# Fitting a helical minibinder to an acidic site on a response regulator

A cluster of carboxylates lying among exposed hydrophobic side chains poses an awkward problem: a binder must cover the nonpolar surface without stripping water from charges it cannot compensate. Here that site belonged to a two-component system response regulator from the DPANN group, and the binder had 63 residues. All structures were modeled, so every binding effect described is a prediction, not a measurement.

Target sequence: MHSKIMIVDDEEDTVGLIKTLLKKEGYDVVTASSASECLKRLKEDGIDLILLDILMPEMSGRDLCIKLRKSREPYRGKIIYLSVIELLEYRKKYGKEELQKLNISDYITKPFDNRDLIRRVNAILA

Starting binder: DMLEILFKKLAGAQAEIAELRKNLGSAENRRKFRMAQATEMHIKKGIKKVEKYQARQQKEQNQ

The binder's first helix lay against target I85, E86 and K93. Its second crossed the target's acidic cluster (D9, D10, E11 and D53) and the loops bearing L55, V84 and P111. Each design was compared with its parent, the best design up to that point.

## M35->W and K45->R

Binder M35 rested on target P111, while binder K45 lay against target E11 and formed a salt bridge with D13. With both mutations, predicted affinity rose, and this design became the parent.

W35 reached target F112 as well as P111, and R45 paired with both E11 and D13. Binder D1 also gained a salt bridge to target K93. Broader aromatic cover and the wider reach of a guanidinium group could each have helped, but neither was tested alone.

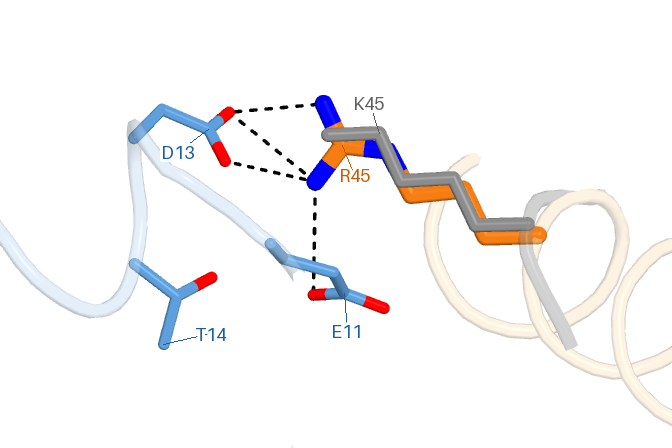
K45->R near target E11, D13 and T14, with the old side chain gray, the new one orange and target residues blue. Here and below, any dashes link polar atoms that lie close in one sampled model; the discussion ignores those that don't recur across predictions.

## G46->I

Binder G46 only grazed target L55. The isoleucine design scored far below the parent and was dropped. No reliable bound arrangement emerged, possibly because the helix passed too close to the target to admit a branched side chain.

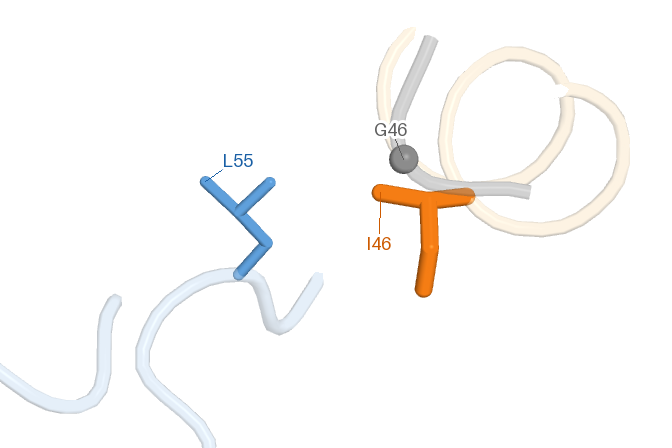
G46->I beside target L55.

## R56->H

Binder R56 leaned on target E58. Histidine was predicted to be helpful and was kept. It maintained that contact, and binder Y53 now touched target S60. The shorter side chain may have let this end of the helix settle more closely.

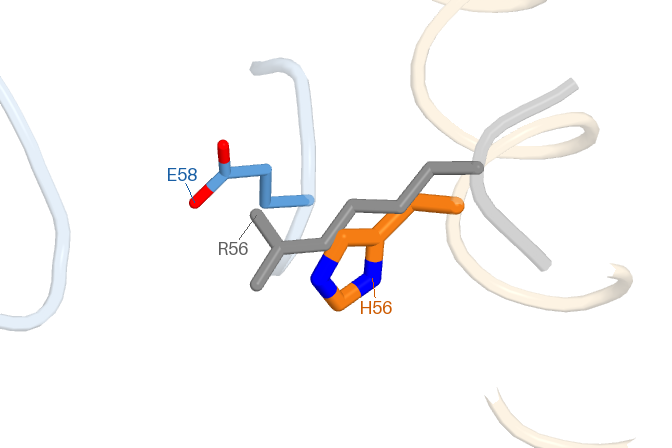
R56->H beside target E58.

## K49->F and Q57->I

Binder K49 formed salt bridges with target D9, D10, E11 and D53, touched L55 and M56, and hydrogen-bonded to the L55 backbone. Binder Q57 scarcely reached target E58. The double mutant was a far poorer predicted binder and was set aside.

It could not be placed with confidence. Losing the charge that faced the acidic cluster was a likely cause, although this design did not separate the two mutations.

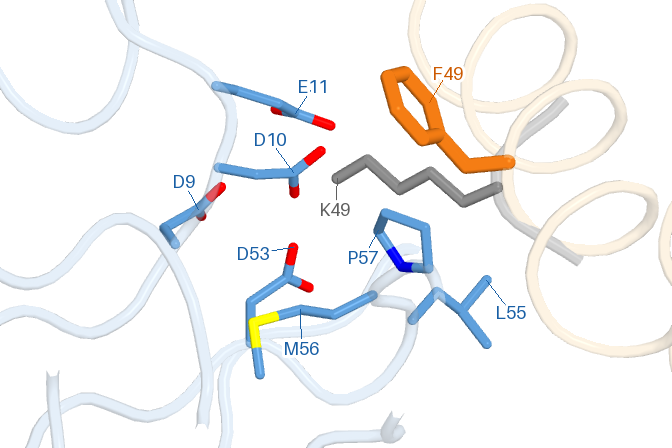
K49->F, laid onto the parent's pose, among target D9, D10, E11, D53 and L55.

## K49->I

This mutation changed only binder K49, the partner of those target carboxylates. Predicted affinity fell steeply, and lysine stayed. Again the binding geometry was uncertain. Replacing the lysine was enough by itself, presumably because a hydrocarbon could not offset the clustered negative charge.

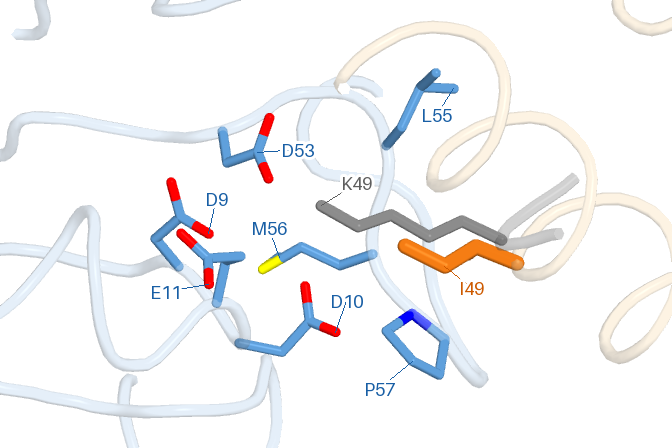
K49->I among target D9, D10, E11, D53 and L55.

## H42->M

Binder H42 sat against target V84, K110 and P111. Methionine scored about level with the parent, which was retained. M42 touched target K110 and P111 but not V84, while binder T39 picked up contact with P111. The imidazole ring appeared dispensable.

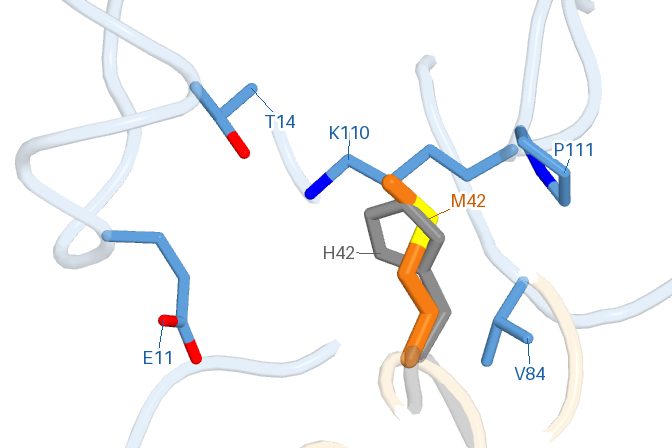
H42->M near target V84, K110 and P111.

## V50->E

Binder V50 made a nonpolar contact with target L55. The glutamate design scored above the parent and replaced it.

E50 hardly touched L55, but binder M2 gained contact with target Y94, and binder K9 with target V84. A small shift of the binder may have been responsible; the local contacts did not explain the gain.

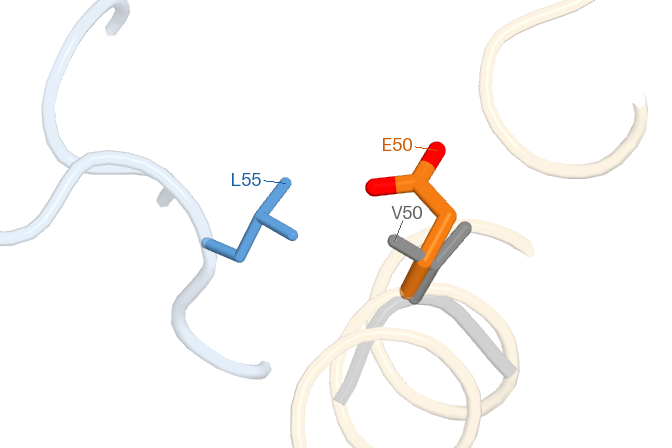
V50->E beside target L55.

## T39->M and K49->Y

Binder T39 brushed target V84 and P111. In this parent, binder K49 paired with target D10, E11 and D53 and lay along L55 and P57. Together the mutations were predicted to be very harmful, and neither was kept.

The model found no dependable pose. Tyrosine's neutral hydroxyl was probably no substitute for a positive charge, though M39 may also have contributed.

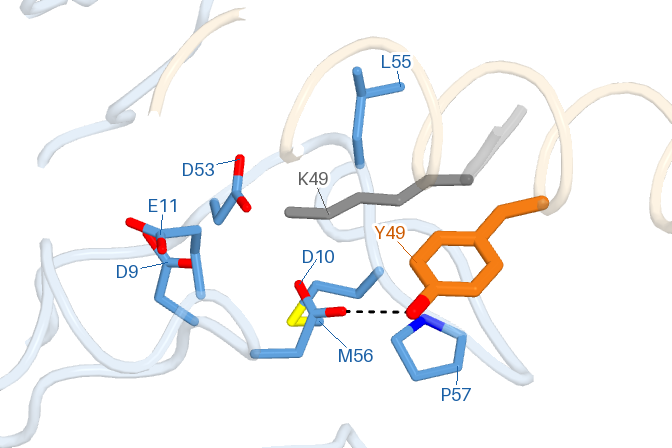
K49->Y among target D10, E11, D53, L55 and P57.

## K9->Y and H42->F

Binder K9 formed salt bridges with target E86 and E89 and touched V84, while binder H42 contacted target V84, K110 and P111. Predicted affinity was essentially unchanged, so the parent stood.

Y9 lay against target I85, E86 and E89 and hydrogen-bonded to the E86 backbone. F42 kept the histidine's contacts and added target E11. These gains may have balanced the lost salt bridges of binder K9 and D1 and the lost contact of binder I43 with target V84.

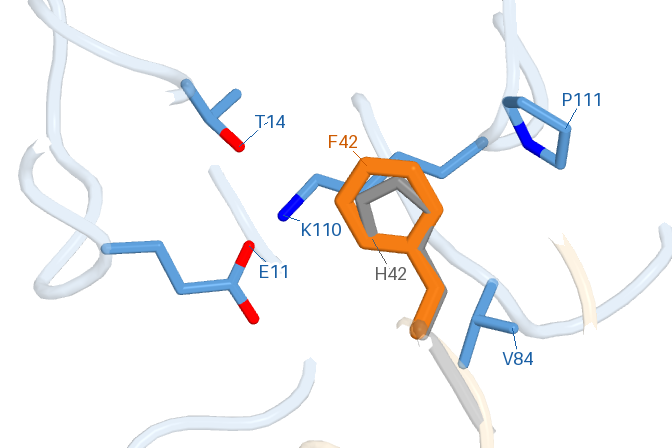
H42->F near target E11, V84, K110 and P111.

## L6->R

Binder L6 nestled against target L55 and I85. Arginine made a much poorer predicted binder and was rejected.

R6 formed a salt bridge with target E89 but gave up the leucine's contacts, and binder M2 came away from target L55, I85 and Y94. An ion pair apparently could not repay the loss of this hydrophobic packing.

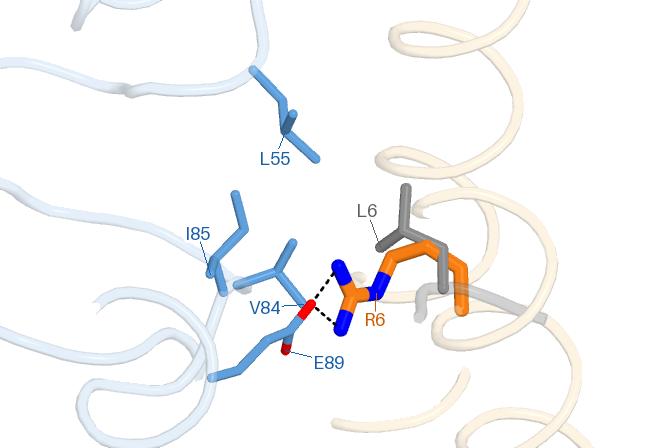
L6->R near target L55, V84, I85 and E89.

## H42->L

The ring of binder H42 covered part of the target surface formed by V84, K110 and P111. Leucine was predicted to be harmless but offered no advantage, and histidine remained.

L42 reached the same residues, although binder K9 and I43 lost target V84 and binder D1 lost its salt bridge. As with methionine and phenylalanine, adequate bulk seemed to suffice.

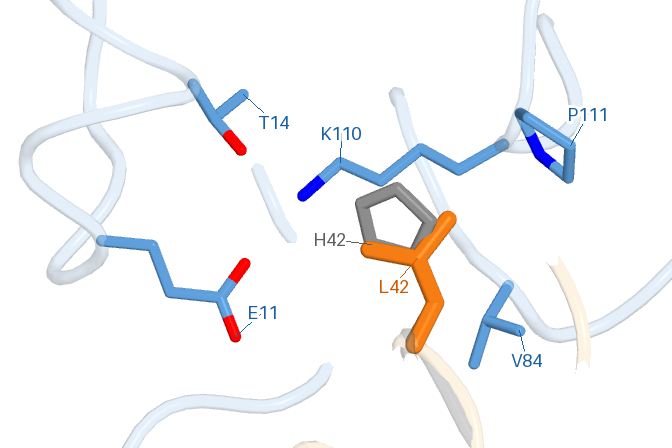
H42->L near target V84, K110 and P111.

## I43->L

Binder I43 touched target V84. Its isomer scored about the same and was not adopted. L43 still met V84, suggesting that branching mattered little here, even though binder L6 lost target I85 and binder K9 lost target V84.

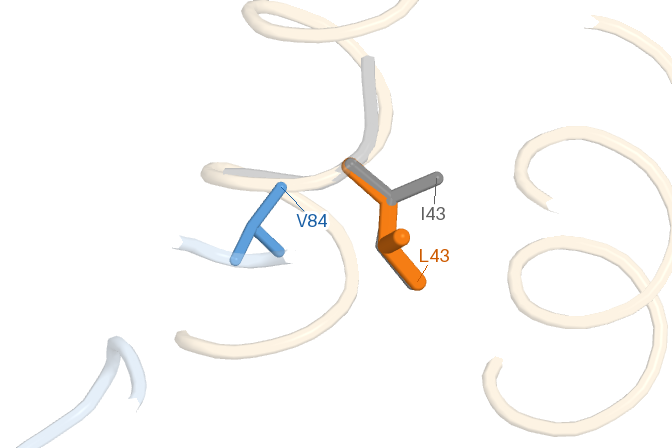
I43->L beside target V84.

## T39->S and K44->E

Binder T39 made only glancing contact with target V84 and P111, and binder K44 had no consistent partner. Predicted affinity held steady, leaving the parent in place. S39 skimmed target P111 and E44 found no lasting contact, so both positions were probably peripheral.

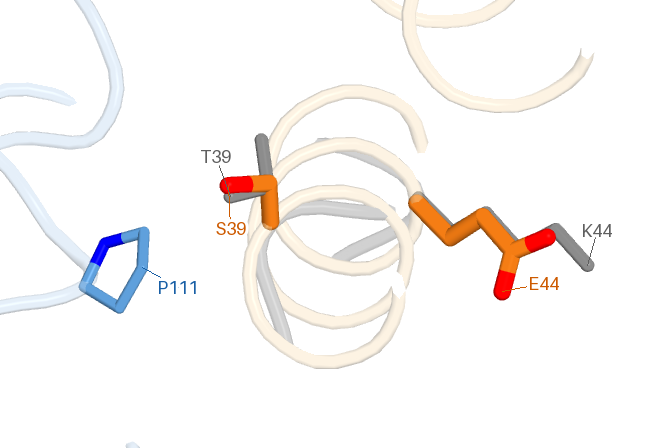
T39->S and K44->E with target P111.

## L6->M

Binder L6 contacted the nonpolar side chains of target L55 and I85. Methionine scored below the parent and was discarded.

M6 preserved those contacts, but binder D1, M2 and K9 lost contacts with target K93, L55 and E89, respectively. Leucine's compact, branched shape may have seated the helix better than either longer replacement.

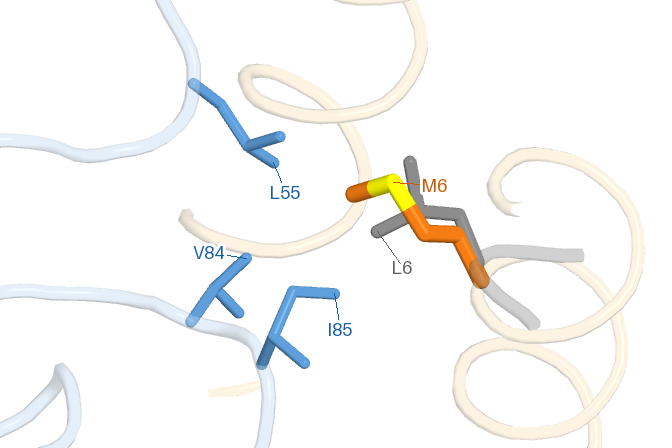
L6->M near target L55, V84 and I85.

## M2->W and K9->W

Binder M2 lay against target L55, I85, K93 and Y94, and binder K9 paired with target E86 and E89. The two tryptophans together left predicted affinity about where it was and were not carried forward.

W2 added target E89 and Y90, and W9 covered I85, E86 and E89. However, the salt bridges of binder K9 and D1 disappeared, as did packing of binder L6 on target I85 and binder I43 on target V84. The extra bulk seemed merely to trade some interactions for others.

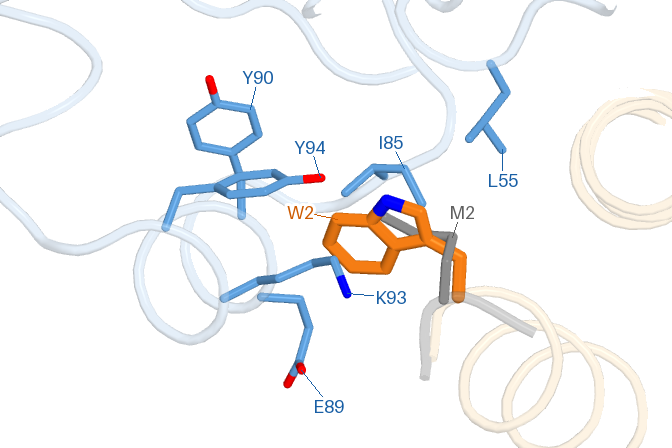
M2->W near target L55, I85, E89, Y90, K93 and Y94.

## K49->M

Binder K49 ran past target L55 and P57 to pair with D10, E11 and D53. With methionine, predicted affinity fell sharply, and the parent was kept.

M49 touched target M56 and P57 but none of the acids. Binder R45 also lost target D13, and binder M2 lost target Y94. Because methionine roughly mimics lysine's unbranched shape, this result pointed most directly to a need for the charge.

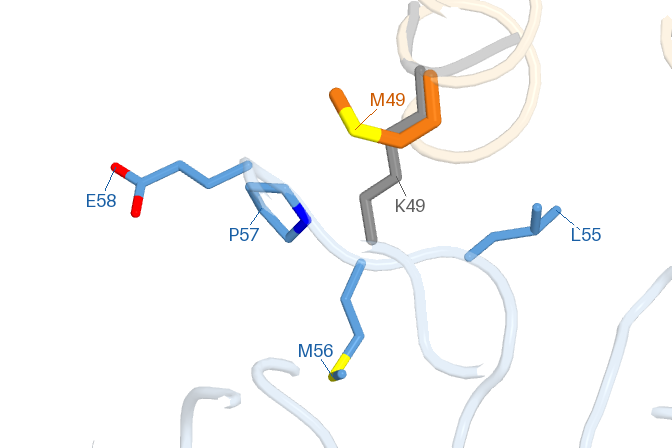
K49->M, with the parent laid onto the new pose, near target L55, M56, P57 and E58.

## E50->R

Binder E50 had only marginal contact with target L55. The charge reversal was predicted to be harmful, so glutamate stayed.

R50 had no stable target partner, and binder D1 and K9 lost target K93 and V84, respectively. Glutamate's advantage over both valine and arginine was probably indirect, since no direct contact accounted for it.

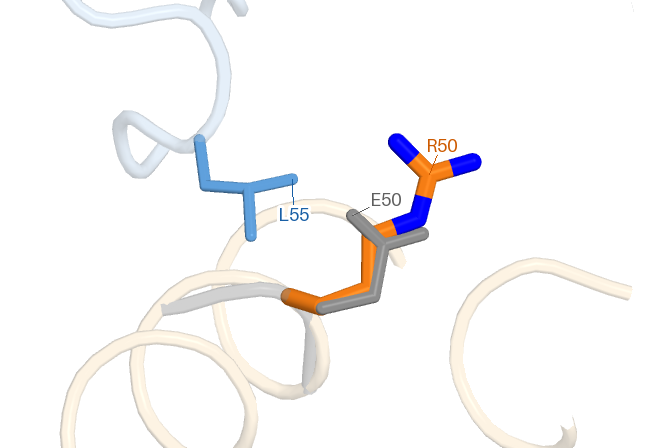
E50->R beside target L55.

## The combination of M35->W, K45->R, V50->E and R56->H

The best design carried these four mutations. It scored far above the starting binder, and its interface was modeled with confidence.

Best binder: DMLEILFKKLAGAQAEIAELRKNLGSAENRRKFRWAQATEMHIKRGIKKEEKYQAHQQKEQNQ

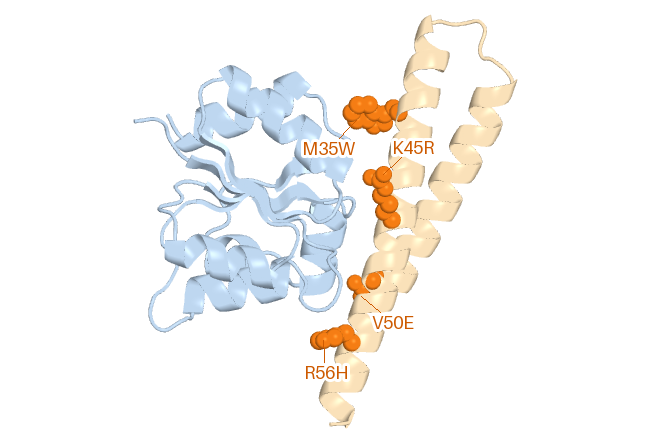
The whole complex, with the target pale blue, the binder pale orange and side chains that differ from the start as orange spheres.

## What the predictions favored

Above all, the predictions favored lysine at binder position 49, facing target D10, E11 and D53, despite the nearby positive charge of target K110. Every design with a neutral residue there scored far lower. Glycine was strongly preferred to isoleucine at binder position 46. Leucine suited position 6, where it joined binder M2 in covering target L55 and I85.

Around this center, the favored binder placed W35 on target P111 and F112 and R45 against target E11 and D13, a pair tested only together. It also had H56 on target E58, Y53 beside target E58 through S60, and glutamate at position 50. Binder position 42 accepted several sizable nonpolar side chains, and the changes tried at 2, 9, 39 (to serine), 43 and 44 made little net difference.

The changes to avoid were neutralizing binder position 49, crowding 46, putting arginine or methionine at 6, and reversing the charge at 50. Added contacts did not raise predicted affinity in the designs that gave up established ones to make them.